A nanobody against a Cellulomonas luciferase-like protein

The target, a luciferase-like domain-containing protein from Cellulomonas, had this sequence: MSYAIIGGQPASFAPLVDLYREAYAASTRPGRPAEPHVSVAGIGFVADDGRAARDLFYPYWHESMRRIASERGFAQPNRIAFEAQSARGGAFFVGHPEEVAERVVALHAVLGHDRQAFQMDLSGVPQRESMHAIELLGTRVAPLVREALGA

The starting nanobody was: QVQLVETGGGLVQAGGSLRLSCAASGSTSRINAMGWFRQAPGKEREFVATITRSDDNTYYADSVKGRFTISRDNGKNMVYLQMHSLKPEDTAIYYCAAVTLFEFFIFREKLYWGQGTQVTVSS

In silico complex, binder last:
Amino acid sequence: MSYAIIGGQPASFAPLVDLYREAYAASTRPGRPAEPHVSVAGIGFVADDGRAARDLFYPYWHESMRRIASERGFAQPNRIAFEAQSARGGAFFVGHPEEVAERVVALHAVLGHDRQAFQMDLSGVPQRESMHAIELLGTRVAPLVREALGA
Amino acid sequence: QVQLVETGGGLVQAGGSLRLSCAASGSTSRINAMGWFRQAPGKEREFVATITRSDDNTYYADSVKGRFTISRDNGKNMVYLQMHSLKPEDTAIYYCAAVTLFEFFIFREKLYWGQGTQVTVSS
């Protein structure tokens, strides 16, 4: 089961994950895996410095959301909403490697998900910064998460 | 439902100081950030400063950086904007704002506004 969490409070997905696991445990479908698999995807961006990550990502996030909000009639994006979502408890994993890893571990403590994915390719983020973020995810964030979870 | 009440606006000489306060009440448990916007006559409302609930992370508009300081109390329901070195260009209605994180299936935050408090900086 995959959950895309691009806003709101990610911890609020816990009842849905619990319901999925309960239904999976009751299922007798032939050929199913022995254990349910839960994946969570969200917005993420990593840089060496947390304030730099948020400041770099914000204008690209803002432009993407401005267009969507205008087309869908949603509230216009603003800086206070972005900062709220990028803080602890929010849906955006935007920061330096240690704070991003901490937020993944905190969400794992609530949801118990098996995979965390990030969407970072919003509205033309420069390739150099995107490639560096991918490098940091693999070399810094992933090892920190594995260490915290005992893997 | 969140209610925001600003106090502390007024008239001040250029170079002076003011402190704005904002009290949040109602369903405040989901507030993840509070902050300040302002609107000068004939201009669009612009962001001033924000502080996050959990991290005490702050962010300032370039026009106020180094002059304004945002802070909050231990209860996380009061936010202050300490303004120093005020300029006539800071004259505006200042609005407190709060963002609550809701509904993981509806991809939008809920933004609450106070009534506004006038700040006037005379030359």
């Amino acid at each position: 089961m995959s959950y895309a969490i691009i806003g709101g409070q990610p911890a609020s997905f816990a009842p849905l994950v619990d319901l999925y696991r309960e239904a999976y445990a009751a299922s007798t479908r032939p050929g199913r895996p022995a254990e349910p698999h839960v994946s969570v995807a969200g917005i993420g961006f990593v840089a060496d410095d947390g304030r730099a990550a948020r400041d770099l990502f914000y204008p690209y996030w803002h432009e993407s959301m401005r267009r969507i909000a205008s087309e869908r009639g949603f509230a216009q994006p603003n800086r206070i909403a972005f900062e709220a979502q990028s803080a602890r408890g929010g849906a955006f994993f935007v920061g330096h490697p240690e704070e991003v890893a901490e937020r993944v571990v905190a969400l794992h403590a609530v949801l118990g998900h098996d995979r965390q994915a990030f969407q970072m390719d919003l509205s033309g983020v420069p390739q150099r910064e995107s490639m560096h973020a991918i490098e940091l995810l693999g070399t810094r964030v992933a090892p920190l998460v594995r260490e915290a979870l005992g893997a | 439902q969140v209610q925001l009440v600003e106090t502390g606006g007024g008239l001040v000489q250029a170079g002076g100081s003011l402190r704005l306060s904002c009290a949040a009440s109602g369903s405040t448990s989901r507030i993840n950030a509070m902050g300040w916007f302002r609107q000068a006559p004939g201009k669009e409302r612009e962001f001033v400063a924000t502080i996050t609930r959990s991290d005490d992370n702050t962010y300032y508009a370039d026009s106020v950086k180094g002059r304004f300081t945002i802070s909050r109390d231990n209860g996380k329901n009061m936010v202050y904007l300490q303004m120093h070195s005020l300029k006539p260009e800071d004259t505006a209605i200042y609005y407190c704002a709060a963002v609550t994180l809701f509904e993981f299936f509806i991809f939008r935050e809920k933004l609450y506004w106070g009534q506004g408090t006038q700040v006037t900086v005379s030359s």

The site lay mainly on the target's helix from Arg79 to Ser86 and its flanking loops, extending to Ile6 through Leu16. The binder's framework and first two recognition loops, CDR1 and CDR2, met the helix, while CDR3 reached both regions. Numbering is sequential along each chain, without an antibody scheme. All structures and outcomes were computed, not measured, by comparing models of the interface. Each step altered the incumbent, the best design so far.

The first step, Thr50→Ile + Phe105→Arg, reduced predicted binding. Thr50 in CDR2 had rested against the target's Ile80 and Glu83, while Phe105 in CDR3 had no consistent partner. The variant could not be placed reliably, and neither replacement could be singled out as the cause.

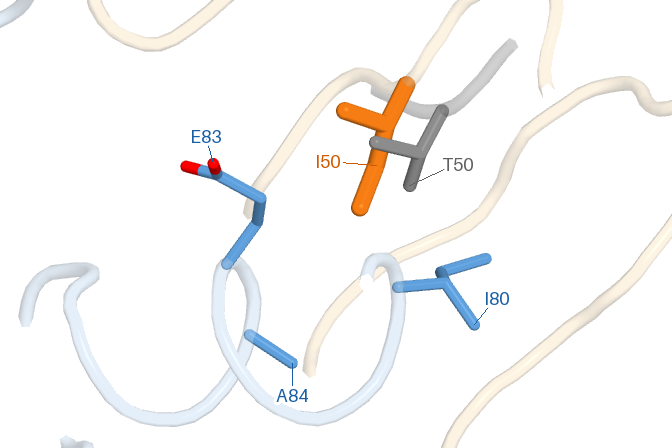
Thr50→Ile beside the target's Ile80, Glu83 and Ala84, with the old side chain gray, the new one orange and the target's residues blue. These views use one predicted model apiece and draw its polar contacts as dashes; the text goes by what most predictions agree on, which may be fewer bonds.

Gly35→Thr, in CDR1, gave lower predicted affinity. The glycine had only grazed the target's Ile80, and the variant's position on the target was uncertain. Glycine has no side chain, so a larger residue may have crowded this spot.

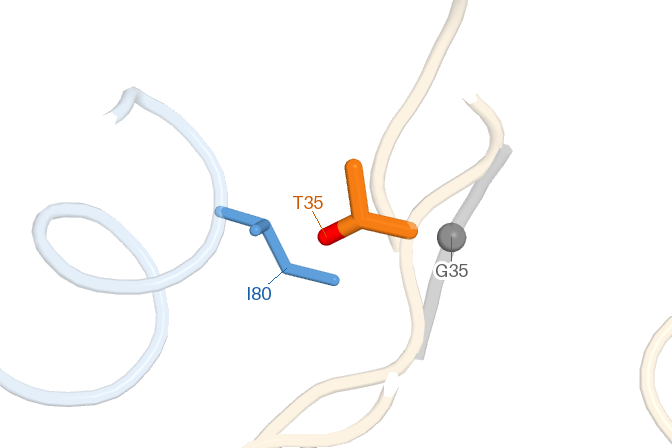
Gly35→Thr near the target's Ile80.

With Tyr59→Lys + Phe102→Tyr, predicted binding was reduced. Tyr59 in CDR2 had lain against the target's Arg51, Arg79 and Glu83, hydrogen bonding to Arg79, whereas Phe102 in CDR3 just brushed Gly8 and Gln9. No dependable arrangement emerged. Losing the ring and putting a positive charge near two arginines were plausible costs, though the pairing left this open.

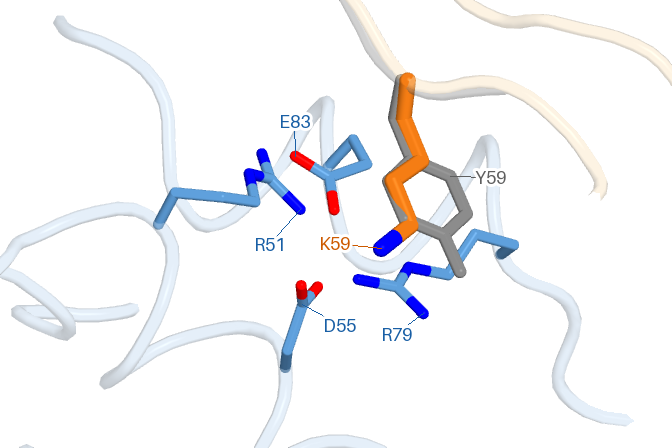
Tyr59→Lys among the target's Arg51, Asp55, Arg79 and Glu83.

Arg108→Lys, in CDR3, lowered predicted affinity. The replacement kept the positive charge, and the arginine had made no lasting contact with the target, yet the modelled complex became uncertain. The contacts offered no explanation.

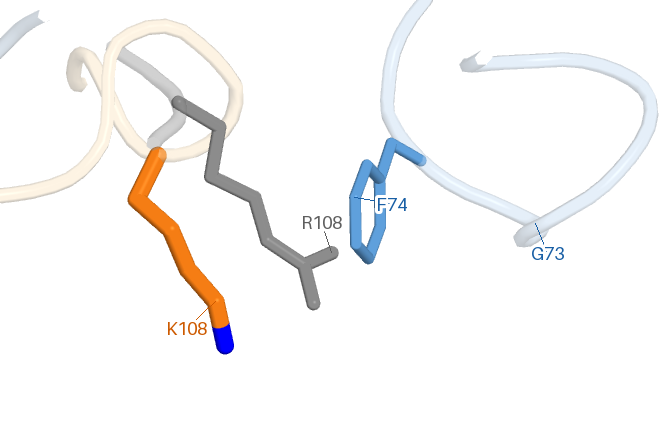
Arg108→Lys near the target's Gly73 and Phe74.

Gly35→Asp + Asp55→Tyr reduced predicted binding. The binder's Gly35 had been at the edge of the target's Ile80, and its Asp55, in CDR2, at the edge of Ala87 and Arg88. The variant had no well-defined placement. Crowding at position 35 would fit both threonine and aspartate, but the tyrosine could also have been responsible.

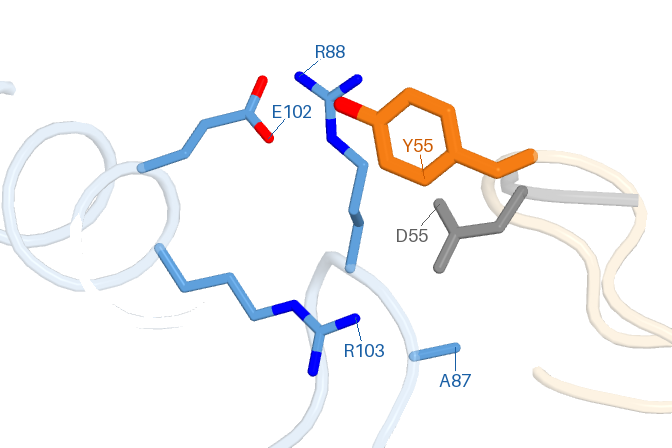
Asp55→Tyr with the target's Ala87, Arg88, Glu102 and Arg103.

Val99→Tyr, in CDR3, left predicted binding essentially unchanged. Both side chains lay against the target's Ile80, Ala81 and Ala84. Elsewhere, the binder's Ser54 gained contact with Arg88, but its Asn32 lost a hydrogen bond to the Ala84 backbone and its Thr50 drew away from Ile80. The larger ring apparently fitted without net benefit, and the starting design remained the incumbent.

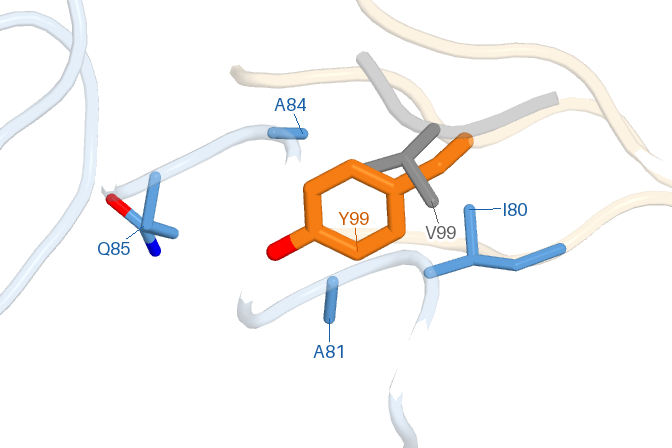
Val99→Tyr beside the target's Ile80, Ala81, Ala84 and Gln85.

Asn57→Arg, in CDR2, improved predicted binding. The asparagine had scarcely reached the target's Arg51 and Arg54. The longer arginine formed a salt bridge with Glu99, hydrogen bonded to the Ser86 backbone and lay against Arg54. The binder's Leu101 also gained a backbone hydrogen bond to Gln9, while its Asn32 and Val99 lost contacts with Ala84. The new bonds seemingly outweighed those losses and the like charge of Arg54. This design became the incumbent.

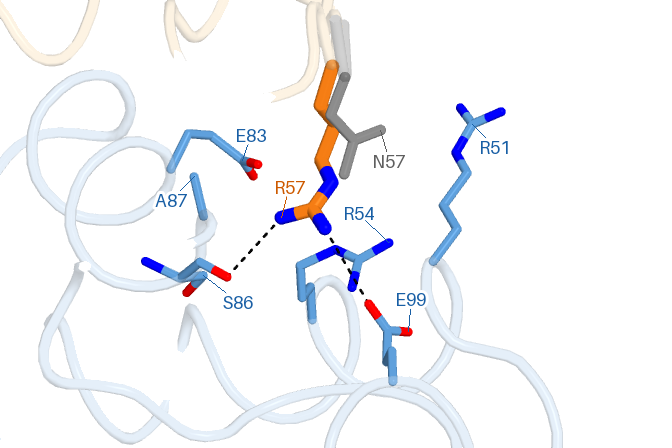
Asn57→Arg among the target's Arg51, Arg54, Ser86 and Glu99.

For Leu101→Ile, in CDR3, predicted affinity was lower. Besides its backbone hydrogen bond, the leucine had touched the target's Gly8, Gln9, Ala84 and Gln85, linking the two regions of the site. The variant could not be positioned with confidence. Isoleucine is similarly hydrophobic but branches closer to the backbone, so shape probably mattered here.

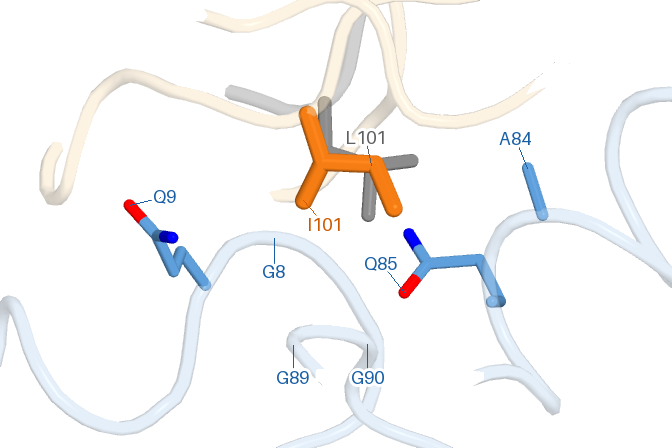
Leu101→Ile beside the target's Gly8, Gln9, Ala84 and Gln85.

Tyr59→Arg reduced predicted binding sharply. The tyrosine had hydrogen bonded to the target's Arg79 and rested on both it and Glu83, and with arginine no reliable complex was found. This single replacement suggested that a flexible, charged chain could not stand in for the ring and its hydroxyl, consistent with the earlier lysine.

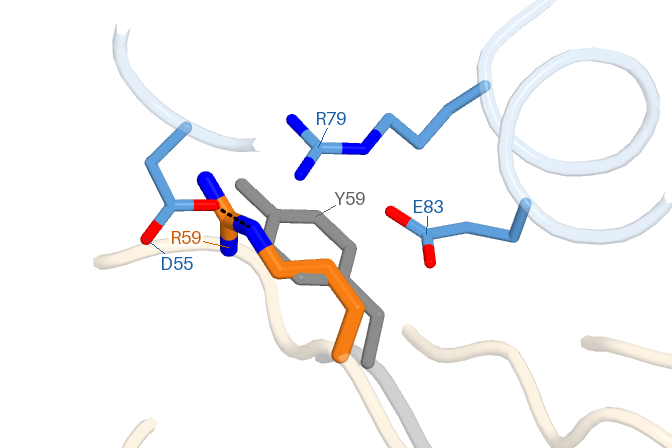
Tyr59→Arg with the target's Asp55, Arg79 and Glu83.

After Asp55→Ser, predicted affinity was much lower. The binder's aspartate had only skimmed the target's Ala87 and Arg88, and the variant's placement was doubtful. Such light contact did not explain so large a loss, although a negative charge near Arg88 may have helped.

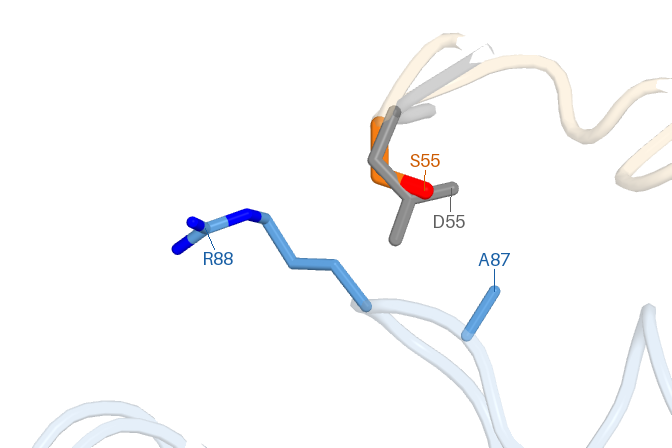
Asp55→Ser near the target's Ala87 and Arg88.

Ile106→Pro, in CDR3, gave higher predicted affinity. The isoleucine had no regular partner, whereas the proline settled against the target's Ile6 and Gly7. Across the interface, the binder's Asp55 now rested on Arg88 and hydrogen bonded to its backbone. Proline restricts backbone rotation and may have held the loop in a suitable shape. It joined Arg57 in the incumbent.

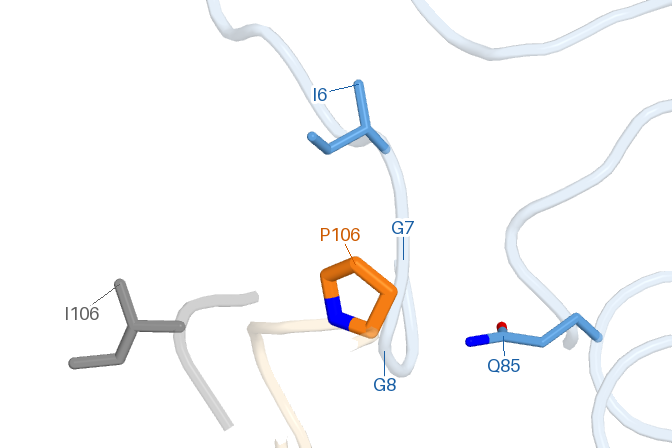
Ile106→Pro beside the target's Ile6, Gly7, Gly8 and Gln85.

Tyr59→Val + Ala97→Ile greatly reduced predicted binding. Tyr59 had again been lying on the target's Arg51, Arg79 and Glu83, with its hydrogen bond to Arg79, while Ala97 in CDR3 hardly touched Ile80. The variant's arrangement was unresolved. Valine, like lysine and arginine, lacked the ring and hydroxyl, but added bulk at position 97 may have contributed.

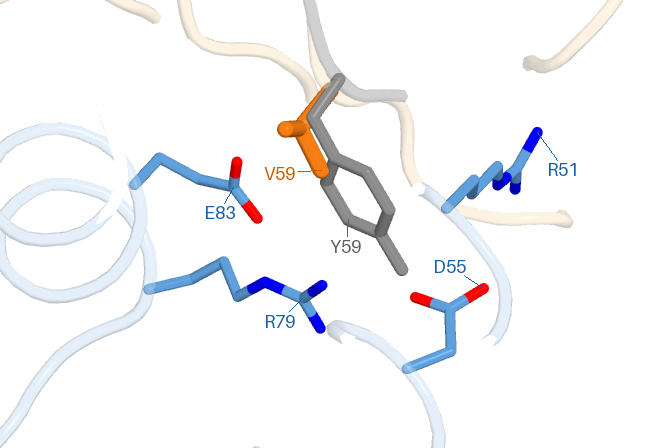
Tyr59→Val among the target's Arg51, Asp55, Arg79 and Glu83.

Asp55→Ser, now made with Pro106 present, again gave far lower predicted affinity. The aspartate had contacted the target's Ala87 and Arg88 and bonded to the Arg88 backbone; serine kept no consistent contact. The binder's Phe47 lost Ile80 and its Pro106 lost Ile6, while Asn32 and Val99 gained Ala84 and Phe37 gained Asn78. Together, the two serine results suggested that aspartate's charge or reach helped seat the binder.

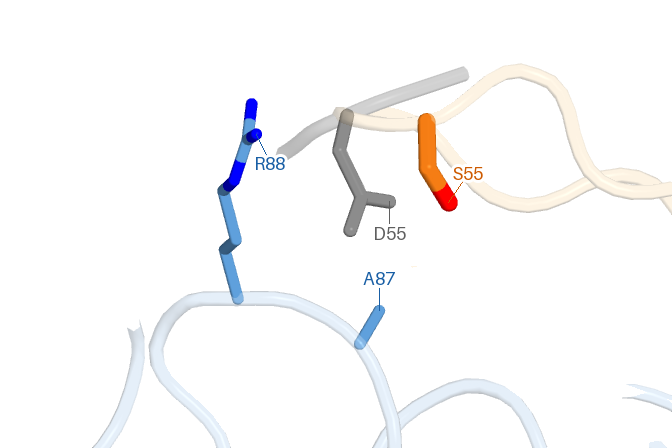
Asp55→Ser beside the target's Ala87 and Arg88.

With Phe105→Asp + Leu111→Gln, both in CDR3, predicted binding was improved. Position 105 stayed peripheral, grazing the target's Gly8 before and Gly7 and Gly8 afterward. Leu111 had merely brushed Asn78, whereas glutamine's amide hydrogen bonded to the Gln76 backbone. The binder's framework Phe37 also gained contact with Asn78. The new bond was a plausible contributor, but neither replacement was tested alone. Both entered the incumbent.

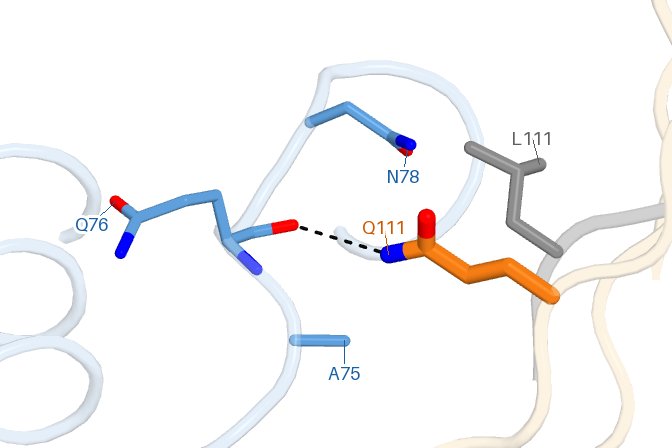
Leu111→Gln near the target's Ala75, Gln76 and Asn78.

Phe104→Met + Asp105→Leu, in CDR3, left predicted affinity about the same. Methionine kept the phenylalanine's contacts with the target's Ser12 and Phe13 and also reached Leu16. Leucine, like the aspartate before it, made only glancing contact with Gly8. Both positions appeared tolerant, unless opposing effects had cancelled, and the incumbent was retained.

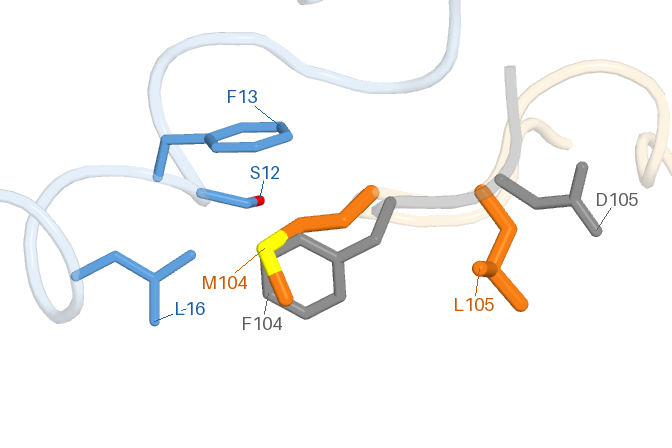
Phe104→Met + Asp105→Leu with the target's Ser12, Phe13 and Leu16.

The best design carried Asn57→Arg + Phe105→Asp + Ile106→Pro + Leu111→Gln. Its predicted binding was greatly improved over the start, though the modelled interface was only moderately certain. Its sequence was: QVQLVETGGGLVQAGGSLRLSCAASGSTSRINAMGWFRQAPGKEREFVATITRSDDRTYYADSVKGRFTISRDNGKNMVYLQMHSLKPEDTAIYYCAAVTLFEFDPFREKQYWGQGTQVTVSS

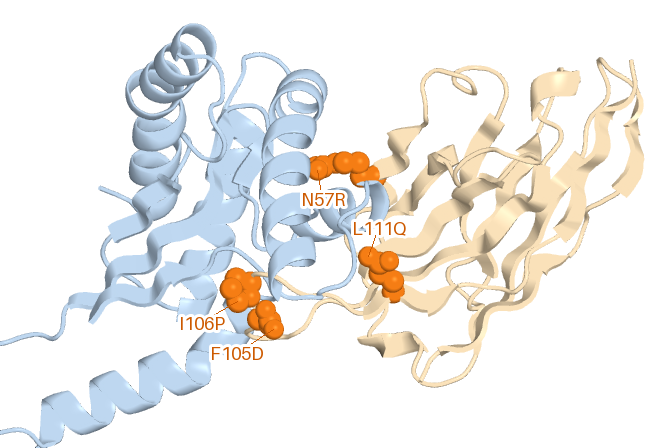
The whole final complex, with the target pale blue, the binder pale orange and the side chains that differ from the start as orange spheres.

The predictions favored a binder whose CDR2 engaged the charged surface around the target's helix. This meant a tyrosine at position 59 against the target's Arg79 and Glu83, a long, positive arginine at 57 reaching Glu99, and an aspartate at 55 beside Arg88. The binder's Phe37, Phe47, Thr50 and Val99 covered the target's hydrophobic Ile80.

In CDR3, the predictions favored leucine at 101 against the target's Ala84 and Gln85, and proline at 106 against Ile6 and Gly7. The binder's Phe107, never varied, lay on Ile6, Met65, Ile68 and Phe74. Either phenylalanine or methionine at 104 covered the target's Phe13, and a hydrogen-bonding glutamine at 111, paired with Asp105, suited the loop at Gln76. The predictions argued against enlarging the binder's Gly35, replacing its Tyr59 or shortening its Asp55 to serine, and against assuming that similar side chains, such as isoleucine for Leu101 or lysine for Arg108, were interchangeable.